Researcher: A phenylalanine in a loop is the only aromatic residue at this site on the target, a DksA/TraR C4-type zinc finger domain-containing protein from a marine metagenome.

The target sequence is: MNETKLASFRAKLEEIRFSIVGEVQEKYKSKKDNLNEPVADIAEDAVQSYDRQLMMGLGEQELRKLRLVEEAITKVDDGQYGVCLECERLIPEERLTVIPFASHCVDCLESIEKKNTGV

The starting minibinder, of 90 residues, is: MSLREKAIEAIKNGDVEEVRELMREMSGDDLADFIEEFVETNGLYDEFLKELGLPSKSEFQMFLEDIRNNVNRDLNIDVLAEALVKALQQ

The two are predicted to dock like this:
Amino acid sequence: MNETKLASFRAKLEEIRFSIVGEVQEKYKSKKDNLNEPVADIAEDAVQSYDRQLMMGLGEQELRKLRLVEEAITKVDDGQYGVCLECERLIPEERLTVIPFASHCVDCLESIEKKNTGV
Amino acid sequence: MSLREKAIEAIKNGDVEEVRELMREMSGDDLADFIEEFVETNGLYDEFLKELGLPSKSEFQMFLEDIRNNVNRDLNIDVLAEALVKALQQ
């Protein structure tokens, strides 16, 4: 995969990550406004509260998605993006276009899912 | 006809460009709801996921979240329109 395509996929991954993180930040702000509480000086609390808010504000599915996205960004930076973790073949670009954080090709993921569901 | 009803008819006619145009007029939420309902109502779940290269329901739900949030919207609409028409015509 050339550098231009890698940069495009990295940008897609960042947009997804921002979407997840921005949604949590908006929910946190909305809760504080609705509680009608005075705003304290939170410069130090904001940094720690942001990390805690991110973890506590995400459902299990969203947290799993965020972890997958961050792992994929690391793979772009390390030169490992688009390689199936199970069979080491290239994941088709068509699949990466839909799920840029995909870590497995279709065949391997289907095999893993069958083992997990027993059907 | 409603926007949803026009989109259903365009998909059945195989008119991918009309499907794209109609999808662009939907909100992210409406588009995600439309996709999920259309696929479920027409029994196209397996075919549609195959066209998208999504082997699992979990990945499909993650993709729908991106649709709701207008992430990569133009590209995703192009992919969705093509996949829906192909899935229905299979």

How do they meet?

Modeller: Every structure and binding effect here is computed, and none is measured. Binder Met62 lies against that ring, target Phe101, while binder Leu54 and Phe63 cover nearby target Val98. Binder Glu59 forms a salt bridge with target Arg95, and binder Glu65 and Asp66 pair with target Lys65. This design is the first baseline, meaning the best so far.

Researcher: What do E59Y and N72H do together?

Modeller: Predicted binding is much weaker. In the baseline, binder Glu59 in helix 5 pairs with target Arg95, and binder Asn72 in the following loop meets target Lys12 and Glu15. The variant cannot be placed reliably, so its contacts are unknown. Losing the negative charge may matter, but neither substitution is isolated.

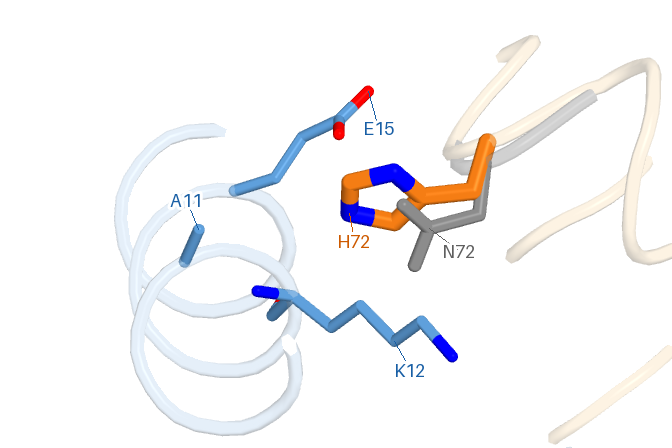
N72H is overlaid on the baseline pose near target Lys12 and Glu15, with the old side chain gray, the new one orange and target residues blue. Only one of the repeated predictions is pictured each time, with dashes for its possible hydrogen bonds; some don't hold up in repeat predictions, and the text doesn't count them.

Researcher: And N72Y alone?

Modeller: It comes out far behind in the prediction. The tyrosine keeps the backbone hydrogen bond to target Glu15 and reaches target Ala11. Binder Asn76 gains a hydrogen bond to target Lys12, but binder Leu75 leaves that lysine and binder Glu65 loses its salt bridge. The bulky ring may shift the surrounding interface.

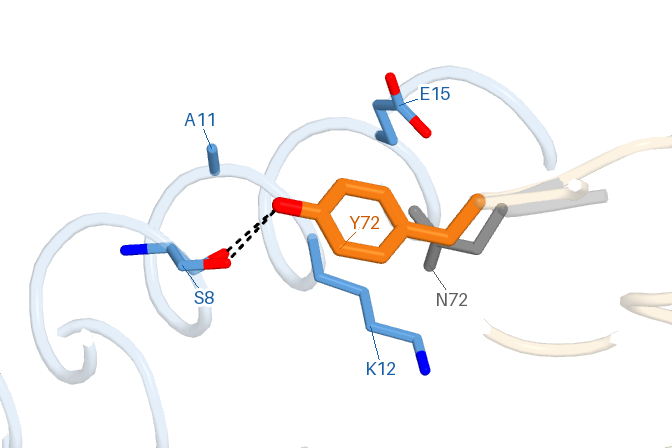
N72Y is shown with target Ser8, Ala11, Lys12 and Glu15.

Researcher: What about T41M with N72S?

Modeller: That is a predicted gain, and both enter the baseline. Binder Ser72 keeps the backbone bond to target Glu15 and adds a side-chain hydrogen bond, a natural pairing of hydroxyl and carboxylate. Target Lys12 again trades binder Leu75 for Asn76, and binder Asn69 now touches target Ser19 without a hydrogen bond. Binder position 41, in helix 3, has no persistent target contact before or after, so the serine is the likelier cause, though unproven.

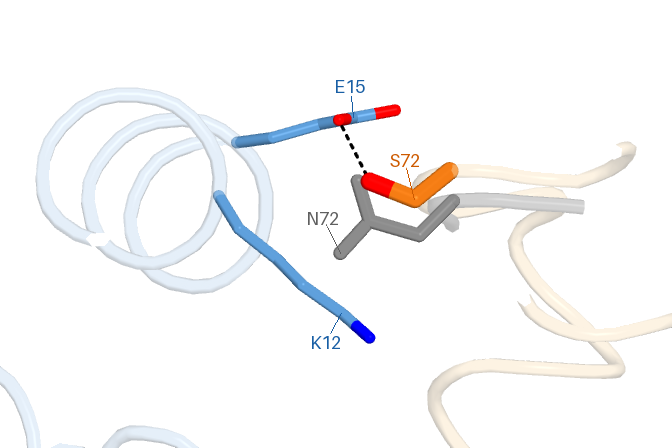
N72S is shown with target Lys12 and Glu15.

Researcher: How do F63D and E65V fare?

Modeller: They bring a large predicted loss, with no dependable placement. In helix 5, binder Phe63 covers target Val98, while binder Glu65 only grazes target Lys65 in this baseline. Putting a charge against a nonpolar valine is plausibly costly, although either substitution could contribute.

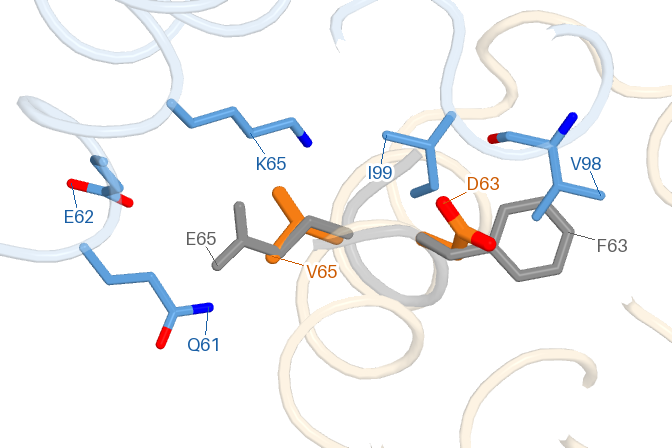
F63D and E65V are overlaid on the baseline pose near target Lys65, Val98 and Ile99.

Researcher: What happens with P55L and E59Q?

Modeller: This design falls far behind in the prediction, and its binding geometry is uncertain. The binder's loop residue Pro55 normally rests against target Val106, Leu109 and Glu110. Leucine may loosen that loop, while neutral glutamine cannot keep the salt bridge to target Arg95.

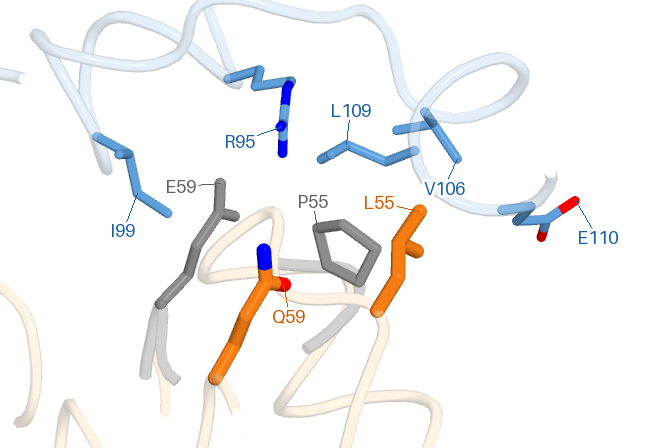
P55L and E59Q are shown with target Arg95, Ile99, Val106, Leu109 and Glu110.

Researcher: And Q61N with D66E, both in helix 5?

Modeller: Binding is predicted to be much weaker. Binder Glu66 still touches target Ile16 but lacks the aspartate's salt bridge to target Lys65, suggesting that length matters as well as charge. Binder position 61 also loses its faint contact with the target's own Gln61, and binder Asn69 leaves target Ser19, so the cause may be shared.

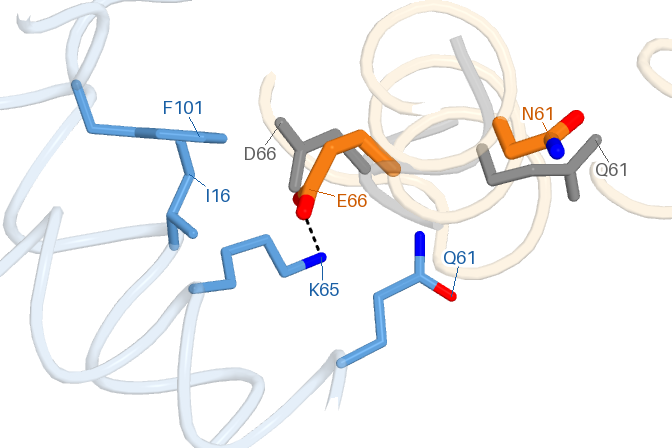
Q61N and D66E are shown with target Ile16, Gln61, Lys65 and Phe101.

Researcher: What comes of L54F with F63V?

Modeller: The predicted loss is large. The binder's loop position 54 gives up target Val98 and Ile99 and makes a backbone hydrogen bond to target Arg95, which binder Gly53 loses. Binder Pro55 slips from target Val106 and Leu109 to Ile99. Binder Val63 touches target Val98 and Ile99, and binder Met62 reaches target Leu68, but these apparently cannot make up for the rearranged loop.

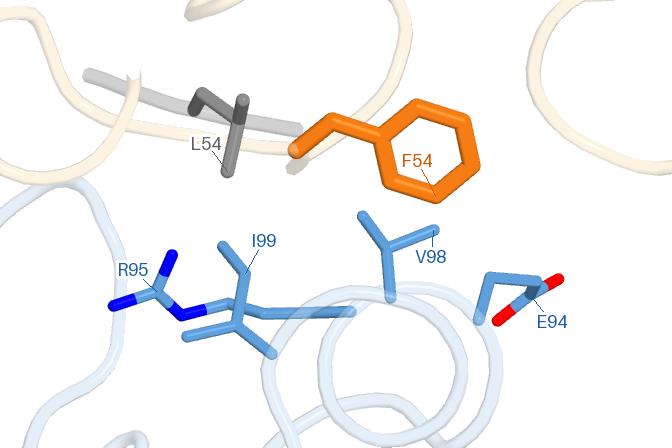
L54F is shown with target Glu94, Arg95, Val98 and Ile99.

Researcher: What does E59M do by itself?

Modeller: It leaves predicted binding far weaker, with no trustworthy arrangement of the complex. Methionine could in principle replace the glutamate's contact with target Ile99, but not its pairing with target Arg95. This single substitution shows that the prediction depends on binder Glu59, probably through its charge.

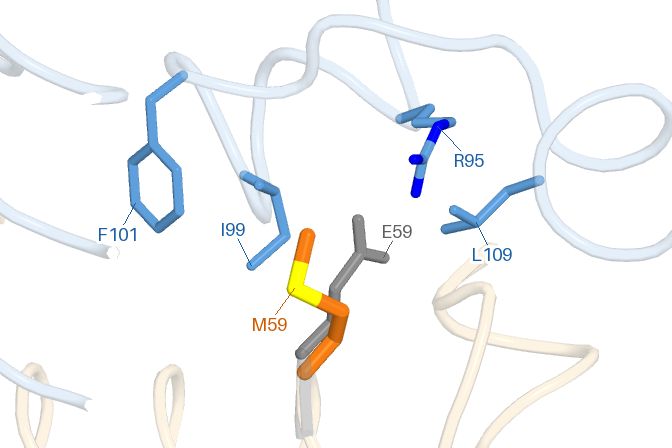
E59M is overlaid on the baseline pose near target Arg95, Ile99, Phe101 and Leu109.

Researcher: How about F63Y with S72Y?

Modeller: The pair comes out far behind in the prediction, and its contacts cannot be read reliably. Binder Tyr63 adds a polar group to the ring that faces target Val98, and binder Tyr72 replaces the small hydrogen-bond partner of target Glu15. Given N72Y, the second change might suffice.

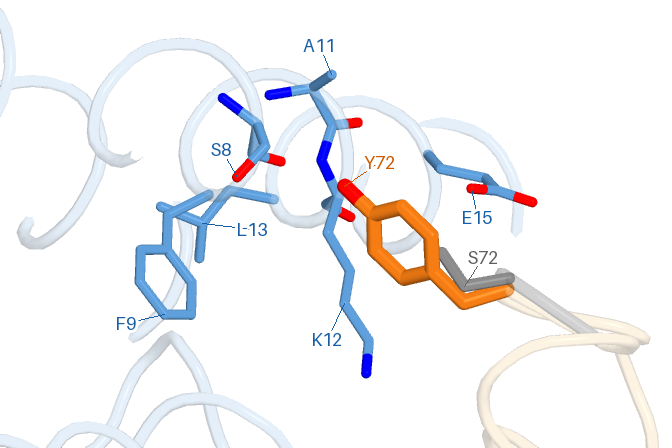
S72Y is overlaid on the baseline pose near target Ala11, Lys12 and Glu15.

Researcher: And M62F, in helix 5?

Modeller: Predicted binding is about unchanged, so the baseline keeps methionine. The ring preserves the contacts with target Lys65 and Phe101, including the backbone bond to the lysine. It also reaches target Gln61, with no evident benefit.

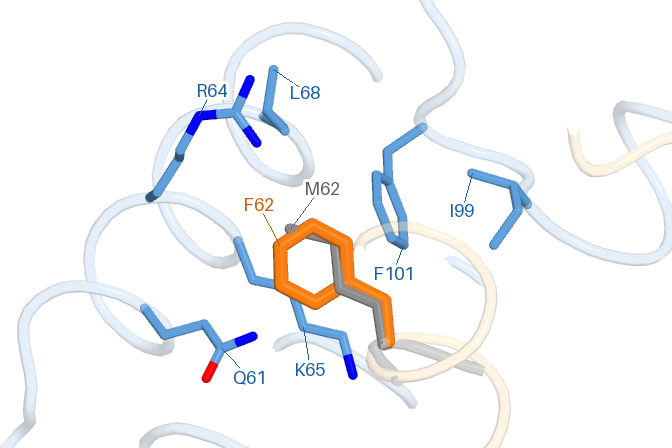
M62F is shown with target Gln61, Lys65 and Phe101.

Researcher: What about L75F, in helix 6?

Modeller: It is a predicted loss. Both leucine and phenylalanine lie against target Thr97, so the contacts do not explain the difference.

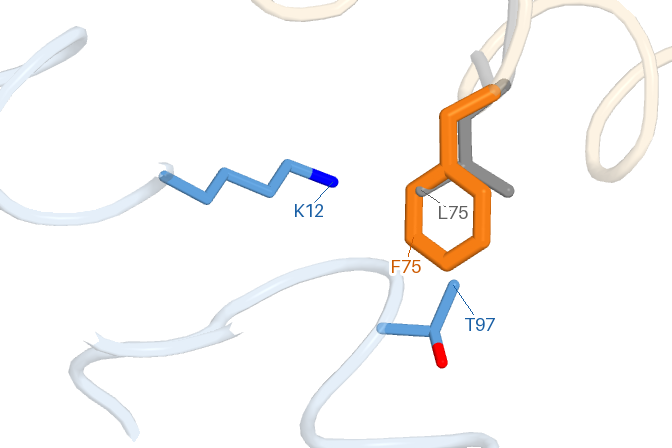
L75F is shown with target Lys12 and Thr97.

Researcher: How does a design with G53Y and E59D do?

Modeller: Its predicted binding is much weaker, and its position on the target is unresolved. The binder's loop residue Gly53 and its Glu59 both hold target Arg95 in the baseline. Tyrosine may restrict the backbone, and the shorter aspartate may not reach, but the effects cannot be separated.

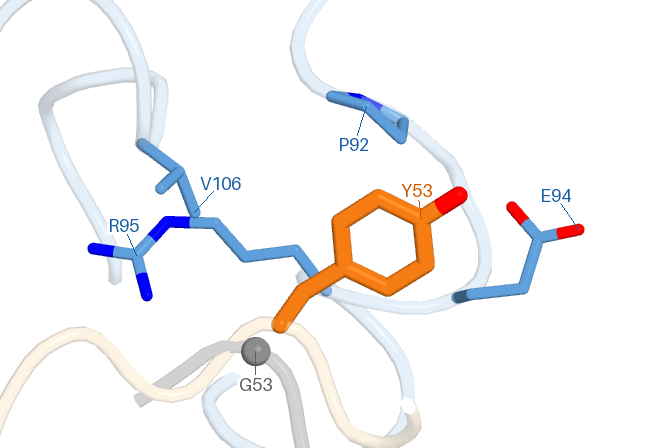
G53Y is shown with target Pro92, Glu94, Arg95 and Val106.

Researcher: What about V79I, in helix 6?

Modeller: It comes out ahead in the prediction and joins the baseline. The valine only brushes target Thr97 and Val98, whereas isoleucine settles against Val98. Its extra carbon probably closes a small nonpolar gap.

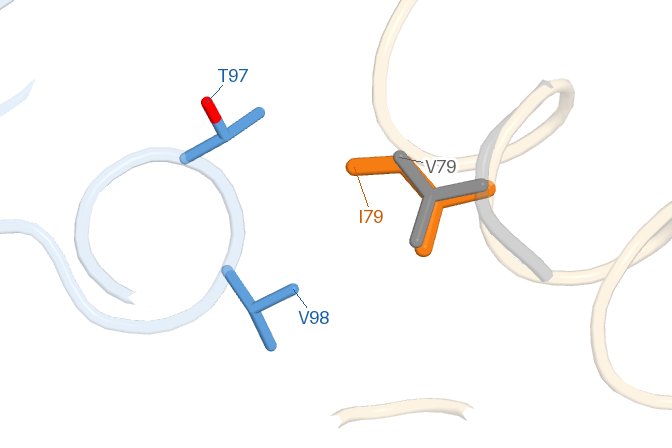
V79I is shown with target Thr97 and Val98.

Researcher: And I79T at the same position?

Modeller: Predicted binding is weaker, so isoleucine stays. Threonine merely skims target Thr97 and Val98, while binder Val71 loses target Lys12 and binder Leu75 loses target Thr97. Threonine is valine-sized and more polar, which fits a preference for nonpolar reach.

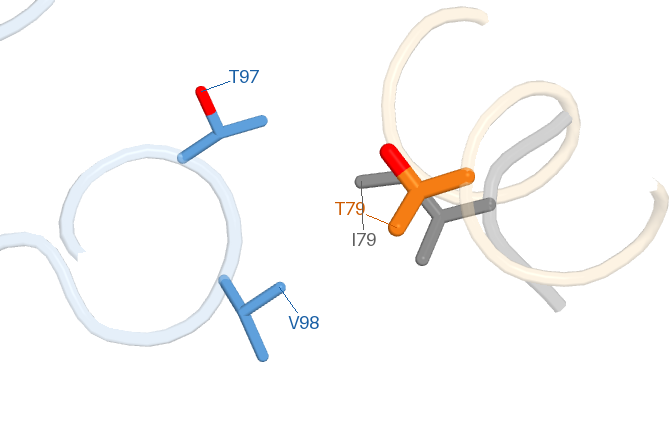
I79T is shown with target Thr97 and Val98.

Researcher: What do M62W and N69H give?

Modeller: They come out about level in the prediction, and neither is kept. Binder Trp62 adds contacts with target Arg64 and Leu68 and a hydrogen bond to the backbone of target Gln61. Binder His69, also in helix 5, touches target Ser19 as the asparagine does. Extra contacts need not mean a predicted gain.

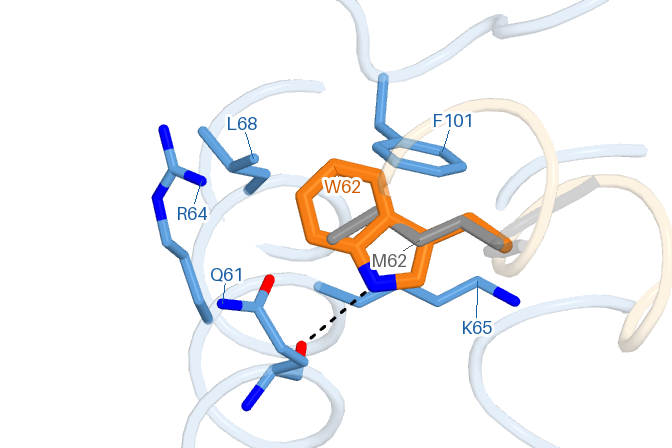
M62W is shown with target Gln61, Arg64, Lys65, Leu68 and Phe101.

Researcher: And E59D with D66E?

Modeller: That is a large predicted loss, without a credible docked structure. Both charges survive, but the binder's partner for target Arg95 gets shorter and its partner for target Lys65 gets longer. Salt-bridge geometry is a likely explanation, at either position or both.

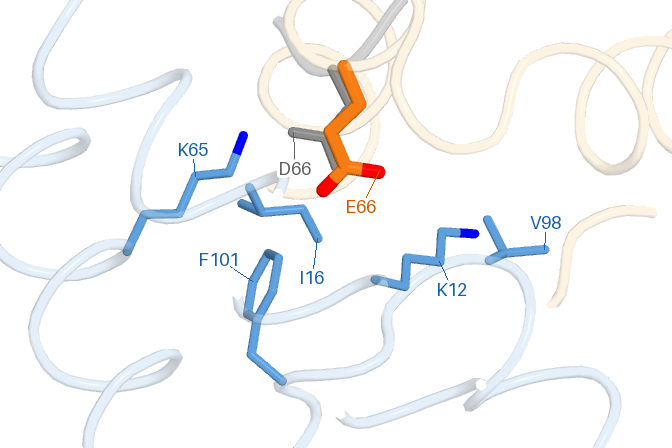
D66E is shown with target Ile16, Lys65 and Phe101.

Researcher: What about L54V with M62F?

Modeller: Predicted binding is stronger, and both enter the baseline. Binder Val54 retains target Val98 and Ile99, and binder Phe62 again adds target Gln61. Binder Glu65 regains its salt bridge to target Lys65, though near the like-charged target Glu62, and binder Val71 loses target Ile16. M62F alone is neutral on an earlier baseline, which hints at L54V or the combination without settling it.

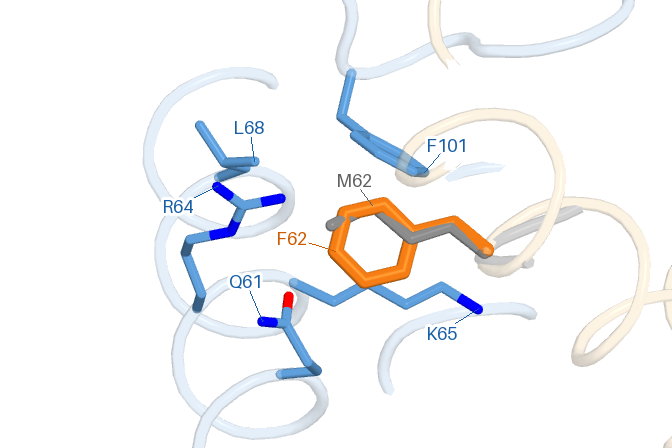
M62F is shown with target Gln61, Arg64, Lys65, Leu68 and Phe101.

Researcher: Which design is best overall?

Modeller: The one carrying T41M, L54V, M62F, N72S and V79I. Its predicted binding is much stronger than the starting design's, and its interface is modelled with confidence.

Its sequence is: MSLREKAIEAIKNGDVEEVRELMREMSGDDLADFIEEFVEMNGLYDEFLKELGVPSKSEFQFFLEDIRNNVSRDLNIDILAEALVKALQQ

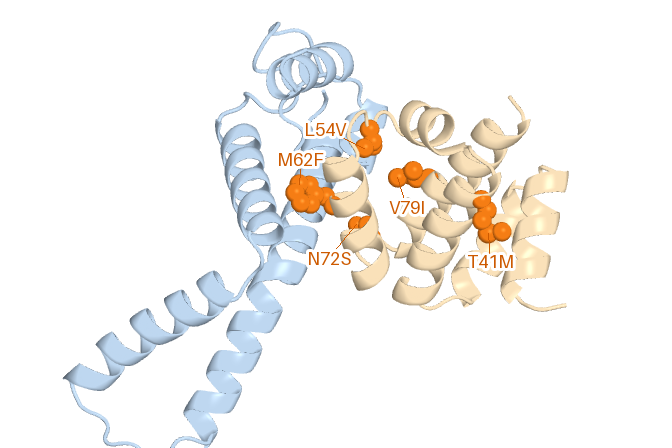
The whole final complex is shown with the target pale blue, the binder pale orange and side chains that differ from the start as orange spheres.

Researcher: So what does this target want from a binder?

Modeller: The predictions favor nonpolar cover for target Val98 and Ile99, flanked by acids of suitable length. The cover comes from binder Val54, Phe63 and Ile79. Binder Glu59 pairs with target Arg95, beside the binder's Gly53 and Pro55 loop, and binder Asp66 pairs with target Lys65. A small polar residue, serine, suits binder position 72 opposite target Glu15. Binder position 62, against target Phe101, accepts methionine or a large ring.

They disfavor replacing binder Glu59, or placing tyrosine at binder position 72, phenylalanine at 75 or threonine at 79. Changing binder Gly53, Pro55, Phe63 or Asp66, or putting phenylalanine at 54, also accompanies large predicted losses, though that evidence comes only from paired substitutions.